The target was the B12-binding N-terminal domain-containing protein from Eubacterium.

Target sequence: MEFKVITNLMANLEEENLMLAIDEFLALNPSREEGLYVIEACRQGTEKVGTLFEAGEYFAGDLLLAGQLFREVKKRLEPVVGSGLDDLKSGAIALGPVYGDGQEDGNEIFRRLVEMAGFIVINPCCKGSLQHSTN

Starting nanobody, numbered sequentially along its chain: QVQLVESGGGLVQPGGSLRLSCAASGSISSFQALGWYRQAPGEQRESVASMILEELILYADSVKGRFTISRDNAKNTVALQMNSLKPEDTAVYYCHARKRIGGVNPDYWGQGTQVTVSS

Here is the predicted structure of the unmutated complex.
């Protein structure tokens, strides 16, 4: 099942075309499994938004829009796939500390904005410490 | 005002084929979605095939592998090739389109064409 168009619509933040595609998909009375594929296609789109943000091509407003669009898609697909989609994150974004001195007033506000968009915030310097906990 | 006119319906035996066509009064390249719905007696109208942004093609599970939607921009038509027809495909088939106008996506419907699959 191929939903690359939906991924691209999300990644490009094409709100009206994305919602039209979701509405046309829903009109076909899709199965739960098909709904989960569309959700994952959208999540891959938000993940690309996060990558473009890290590259400096998108900004904080773009992350917030992506998060809002993903929440709207989840809401519309809830009758098809059921509840529990709130835990599905938009992706992960690496935010470095502001030069490691614990001064994080601006970083904390920004971290909250990123988390409001549904992204997991990863500190690059702490990423190695997590490898000891994996099996 | 956009007008959609269906043709190609008729009576066919189970296992047979029909090709529906929908002619549009305007350029079909201006529509964000083109598709086909059907309505059997006593049933709600249901979507059977949709083409979104000229790229995404979706089918209802009941017709996957048997029906094929296509478009002809030069003739300004969208078609539904229906193969391996079953009695449960008996319905009035409607051409449907959505066009973006000033931030609004109004629906356009044809008058329908009858498809009857019976021995």
């Amino acid at each position: 099942m191929e939903f690359k168009v939906i991924t691209n619509l999300m990644a490009n933040l094409e709100e009206e075309n994305l919602m039209l595609a979701i509405d046309e998909f829903l009109a076909l009375n899709p199965s739960r499994e098909e709904g989960l594929y569309v959700i994952e296609a959208c999540r891959q789109g938000t993940e690309k938004v996060g990558t473009l943000f890290e590259a400096g091509e998108y900004f904080a407003g773009d992350l917030l829009l992506a998060g809002q669009l993903f929440r709207e898609v989840k809401k519309r697909l809830e009758p098809v796939v059921g509840s529990g989609l709130d835990d599905l994150k938009s992706g992960a974004i690496a935010l470095g500390p502001v030069y490691g001195d614990g001064q994080e007033d601006g970083n904390e506000i920004f971290r909250r904005l990123v988390e409001m968009a549904g992204f997991i915030v990863i500190n690059p310097c702490c990423k190695g410490s997590l490898q000891h906990s994996t099996n | 005002q956009v007008q959609l006119v269906e043709s190609g319906g008729g009576l066919v035996q189970p296992g047979g084929s029909l090709r529906l066509s929908c002619a549009a009064s305007g350029s079909i390249s201006s529509f964000q979605a083109l598709g086909w719905y059907r309505q059997a007696p006593g049933e709600q109208r249901e979507s059977v095939a949709s083409m979104i942004l000229e790229e995404l093609i979706l089918y209802a599970d009941s017709v996957k592998g048997r029906f094929t939607i296509s478009r002809d921009n030069a003739k300004n038509t969208v078609a539904l090739q229906m193969n391996s027809l079953k009695p449960e495909d008996t319905a009035v088939y409607y051409c449907h389109a959505r066009k973006r106008i000033g931030g609004v996506n109004p629906d356009y419907w044809g008058q329908g064409t009858q498809v009857t699959v019976s021995s």

All structures and binding effects here were computed rather than measured, so each is a prediction.

The first variant changed the binder's L to I at position 56 in CDR2 and R to F at position 100 in CDR3. L56 had rested against target V5 and I6, while R100 had formed a salt bridge with target E16. The variant scored far below its parent, the starting design, and could not be placed reliably on the target. Either the reshaped hydrophobic contact or the lost charge pair could have been responsible.

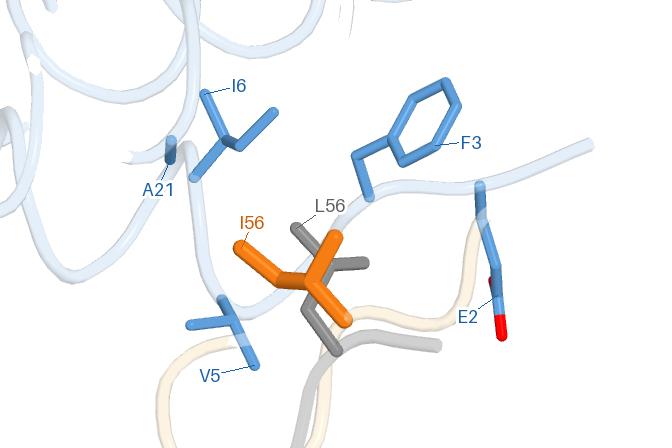
L to I at position 56 near target V5 and I6, with the old side chain gray, the new one orange and target residues blue. Dashes in these pictures mark polar contacts in a single prediction; some don't hold up in repeat predictions, and the text doesn't count them.

The next variant combined E to L at position 55, L to M at position 58 and H to K at position 96. In CDR2, E55 had touched target V5, and L58 had nestled among target F3, F25 and L28. In CDR3, H96 had only grazed target E24. Predicted binding was far worse, with no dependable model of the complex. Flexible methionine may have fitted the hydrophobic patch poorly, but no edit was tested alone.

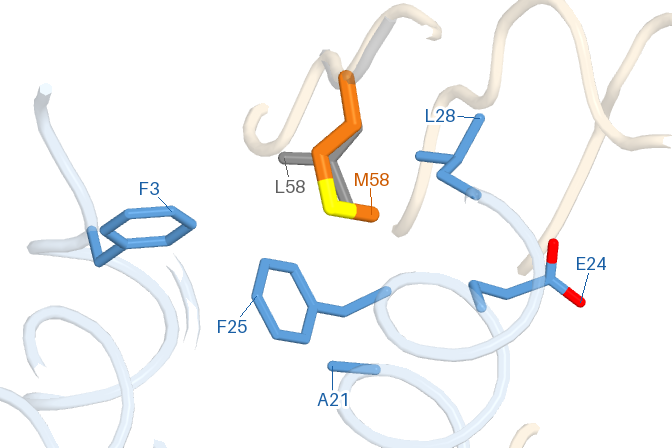
L to M at position 58, with target F3, F25 and L28.

A single CDR3 edit, N to R at position 105, replaced a residue that had brushed target L20. It ranked lower than the parent. R105 lay against L20 and formed a salt bridge with target D23, so the contacts did not explain the decline.

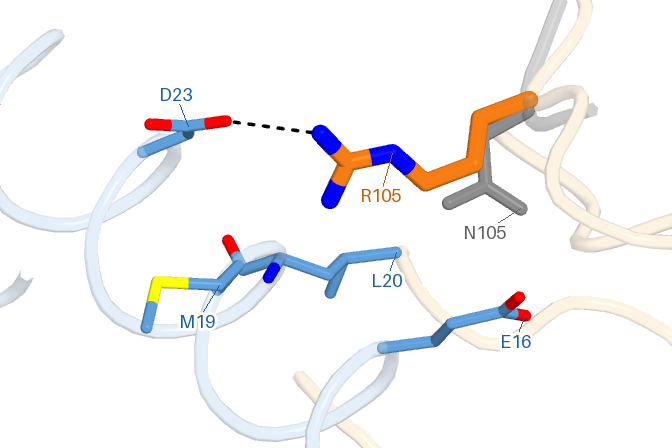
N to R at position 105, with target L20 and D23.

In CDR2, S to N at position 50 altered a hydrogen-bond partner of target E24. The edit was computed to be highly unfavorable, and the binding mode became uncertain. Asparagine can also donate hydrogen bonds, but it may have been too large for the space that serine occupied.

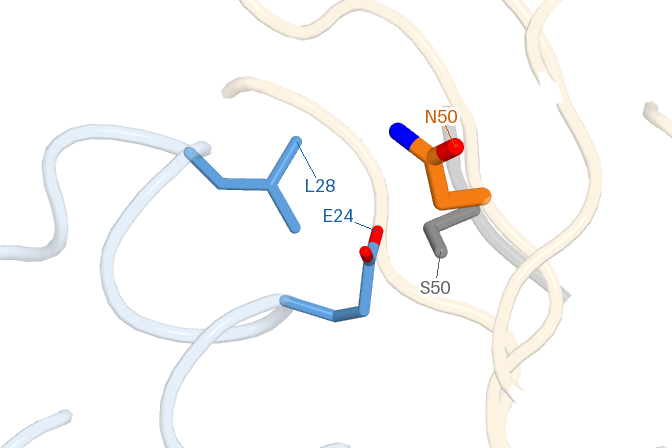
S to N at position 50, with target E24 and L28.

Another variant paired A to S at position 33 in CDR1 with L to K at position 56. A33 had contacted target E24, and L56 had covered target V5 and I6. The pair scored far below the parent and gave no trustworthy pose. A charge on that hydrophobic surface was a plausible cause, although S33 could have contributed.

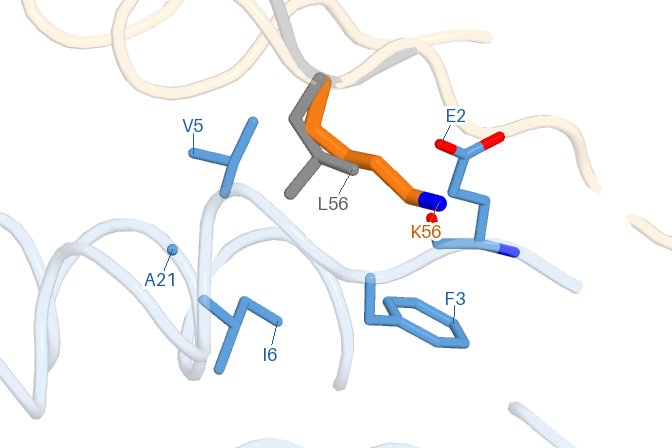
L to K at position 56, with target V5 and I6.

L to T at position 56 then came with G to S at position 103, where the CDR3 glycine had lightly touched target E16. This variant was predicted to bind far worse, and its placement was unresolved. Smaller, more polar threonine may have covered target V5 and I6 less well than leucine, or the loop may have needed glycine's flexibility.

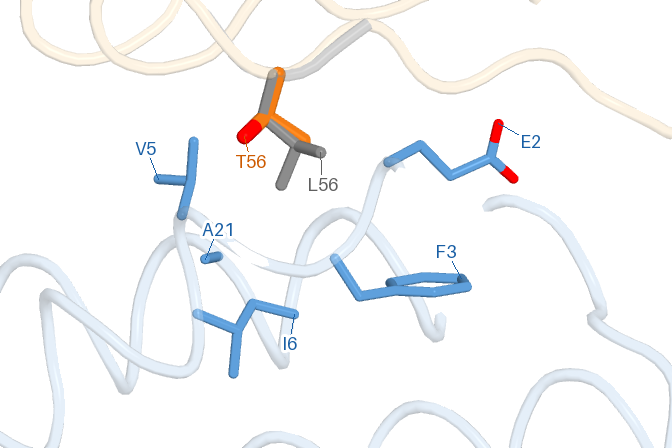
L to T at position 56, with target V5 and I6.

Two CDR2 edits followed, L to V at position 53 and Y to I at position 59. L53 had leaned on target L9 and N17, while Y59 had scarcely reached target L28. The variant ranked about level with the parent, which was retained. V53 kept only the N17 contact, and I59 stayed marginal. Elsewhere, binder L58 gained contact with target E24, and binder R100 lost its salt bridge to target E16. These shifts may have been minor or may have offset one another.

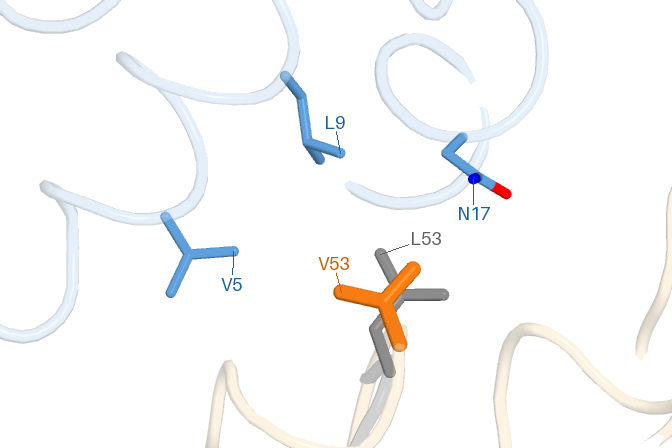
L to V at position 53, with target V5, L9 and N17.

In CDR3, R to I at position 98 was combined with G to N at position 102. R98 had formed a salt bridge with target E24, whereas G102 had made no lasting contact. The variant scored above the parent and replaced it. I98 settled against target L20, while N102 remained free of the target. Covering that leucine may have been worth more than the salt bridge, since burying charges costs them their water, though N102 could also have influenced the loop.

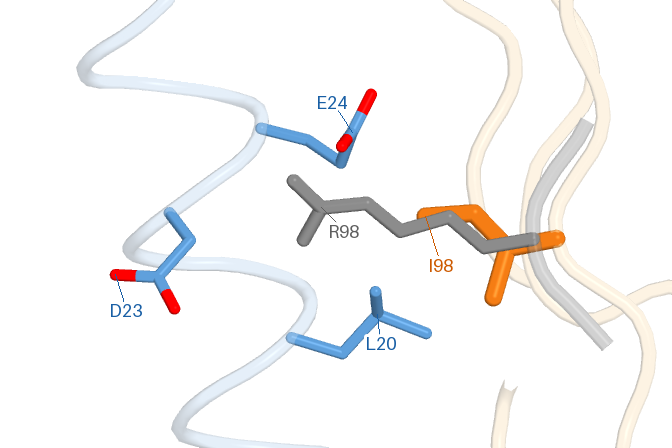
R to I at position 98, with target L20, D23 and E24.

Q to D at position 32 shortened and charged a CDR1 side chain that had rested on target L20. Predicted affinity was essentially unchanged, and the edit was not kept. D32 only skimmed L20, but binder I52 now reached that residue, and binder R100 hydrogen-bonded to the backbone of target E16. These gains may have compensated.

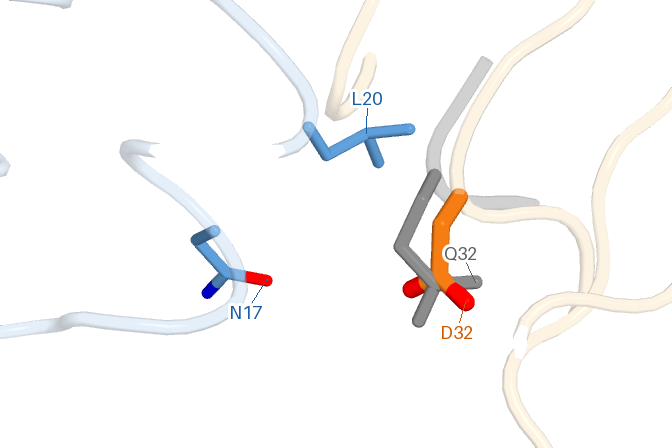
Q to D at position 32, with target N17 and L20.

The CDR2 edit I to R at position 52 replaced a side chain lying against target A21 and E24. It ranked far lower than the parent, and no convincing complex emerged. Although E24 offered an opposite charge, arginine was probably too long and polar to sit so close to the target helix.

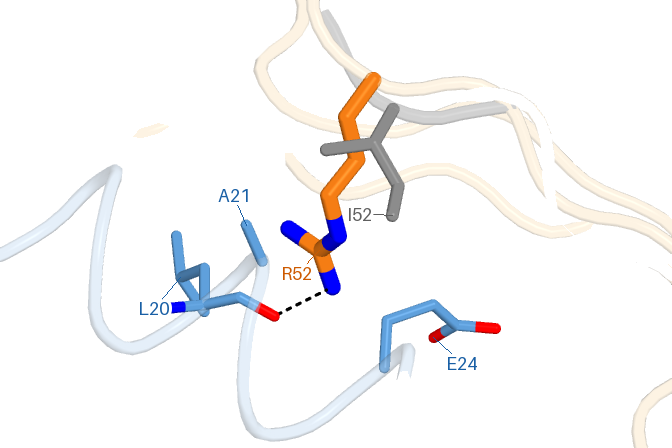
I to R at position 52, with target L20, A21 and E24.

E to M at position 55 removed a charge from the residue touching target V5. The edit was expected to reduce affinity. M55 still touched V5, so the contacts offered no clear reason.

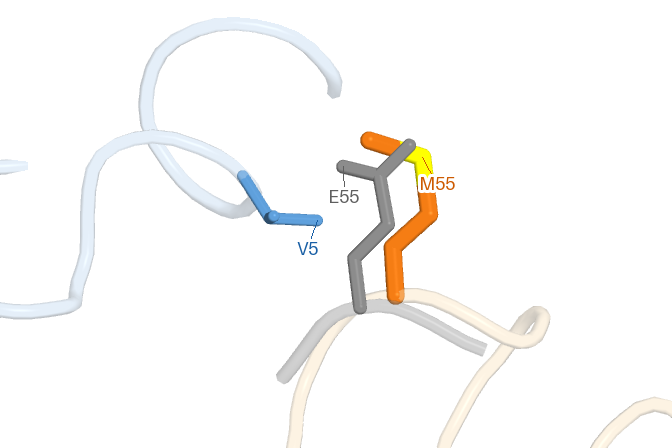
E to M at position 55, with target V5.

The next variant carried E to G at position 54 in CDR2, along with N to R at position 105 and P to T at position 106 in CDR3. None of the old residues had held a steady contact in the parent. The combination was computed to be favorable and became the parent. R105 formed a salt bridge with target E24, while G54 and T106 made no persistent contacts. Binder I98 also reached E24, whereas binder A33 and S50 lost their hold on it.

R105 had been unfavorable earlier, when binder R98 still engaged E24 and R105 paired with target D23. Removing R98 may have freed E24 for a new partner, but the accompanying edits could also have helped by changing loop flexibility.

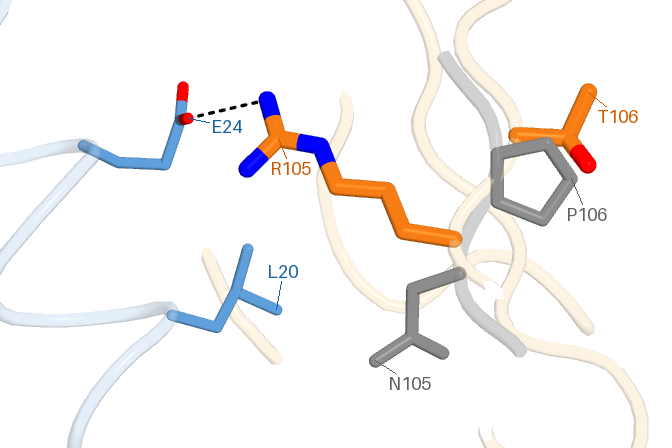
N to R at position 105 and P to T at position 106, with target L20 and E24.

I to V at position 52 trimmed one carbon from the side chain facing target A21 and E24. This variant was predicted to bind better and was carried forward. V52 kept both contacts and added target L20. Binder A33 and S50 regained their interactions with E24, and binder L58 exchanged target F3 for E24. The smaller side chain probably let the neighboring residues sit closer to the helix.

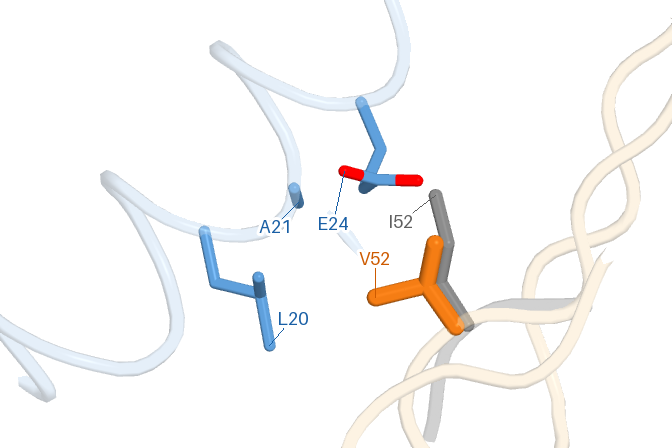
I to V at position 52, with target L20, A21 and E24.

L to R at position 53 was then paired with L to G at position 56. L53 had contacted target L9 and N17, and L56 had contacted target V5 and I6. The variant scored far below the parent and lacked a well-defined pose. Charging one position and removing the other's side chain likely disrupted hydrophobic packing, though their effects could not be separated.

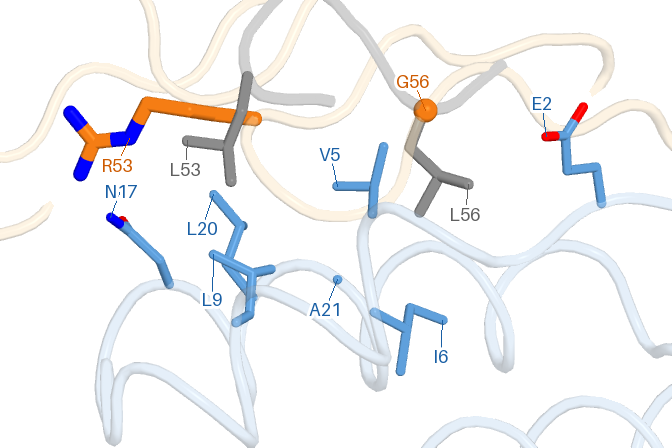
L to R at position 53 and L to G at position 56, with target V5, I6, L9 and N17.

V to A at position 52 further shortened the residue touching target L20, A21 and E24. It was expected to reduce affinity sharply, and the modeled arrangement was unreliable. Alanine probably left unfilled a space that valine had occupied well.

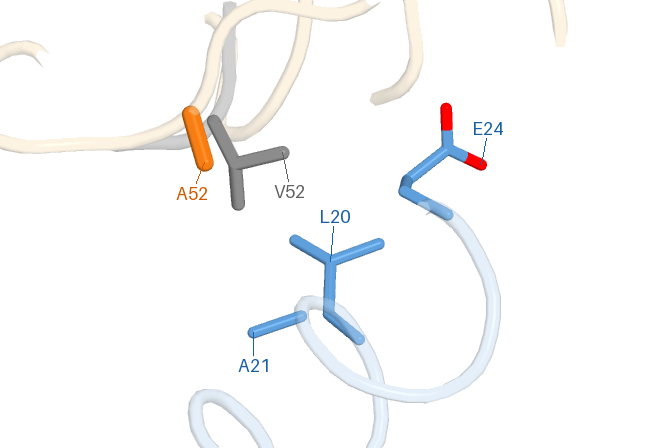
V to A at position 52, with target L20, A21 and E24.

Another variant combined L to I at position 56, I to K at position 98 and R to H at position 100. L56 had covered target V5 and I6, and I98 had rested on target L20. R100 had held target E16 through packing, a salt bridge and a backbone hydrogen bond, and had also hydrogen-bonded to target N17. The variant ranked far lower than the parent.

I56 lost I6, while H100 kept only packing and a hydrogen bond with E16. K98 retained L20 and added a salt bridge to target E24. Binder E55 regained target V5, and binder V52 lost L20. The losses at positions 56 and 100 plausibly outweighed the new charge pair, but no single edit could be blamed.

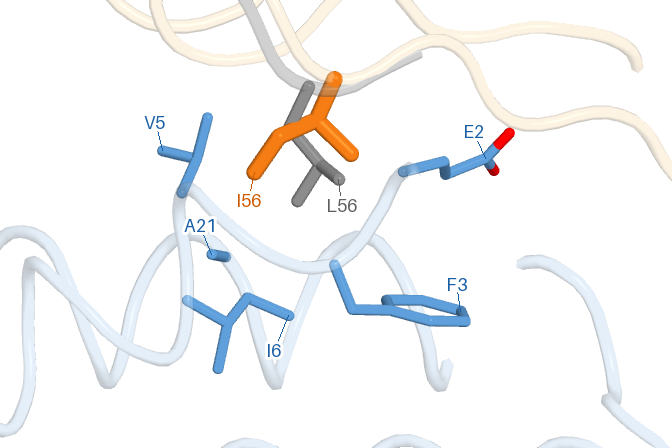
L to I at position 56, with target V5 and I6.

The best design overall was the variant that introduced V52, which also carried G54, I98, N102, R105 and T106. It was predicted to bind far better than the starting nanobody, and its interface was modeled with confidence.

Final sequence: QVQLVESGGGLVQPGGSLRLSCAASGSISSFQALGWYRQAPGEQRESVASMVLGELILYADSVKGRFTISRDNAKNTVALQMNSLKPEDTAVYYCHAIKRINGVRTDYWGQGTQVTVSS

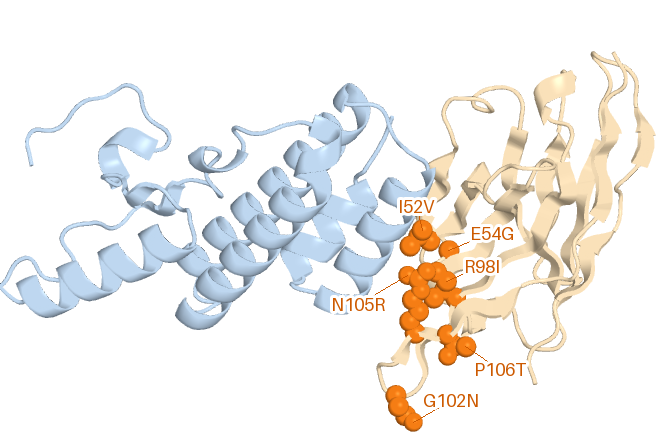
The final complex, with the target pale blue, the binder pale orange and side chains that differ from the start as orange spheres.

The predictions favored a binder whose hydrophobic CDR2 side chains fitted the target's helices closely. The clearest evidence came from position 52, facing target L20, A21 and E24, where valine ranked above isoleucine, and alanine and arginine fared far worse. The best design also kept L56 against target V5 and I6, and L58 against target F25 and L28. Every variant replacing either leucine scored far lower, though always with other edits present. Position 53 appeared to accept leucine or valine.

Around this core, the favored binder met acidic target residues with well-placed polar side chains: small S50 and positive R105 at E24, R100 at E16, and the unedited framework residue K64 at E34. Hydrophobic I98 covered target L20, although neither its benefit nor that of R105 was isolated. The predictions argued against putting charge into the core, shrinking its side chains too far, enlarging S50, replacing R100 or exchanging E55 for methionine. An added salt bridge was not enough in itself to improve predicted binding.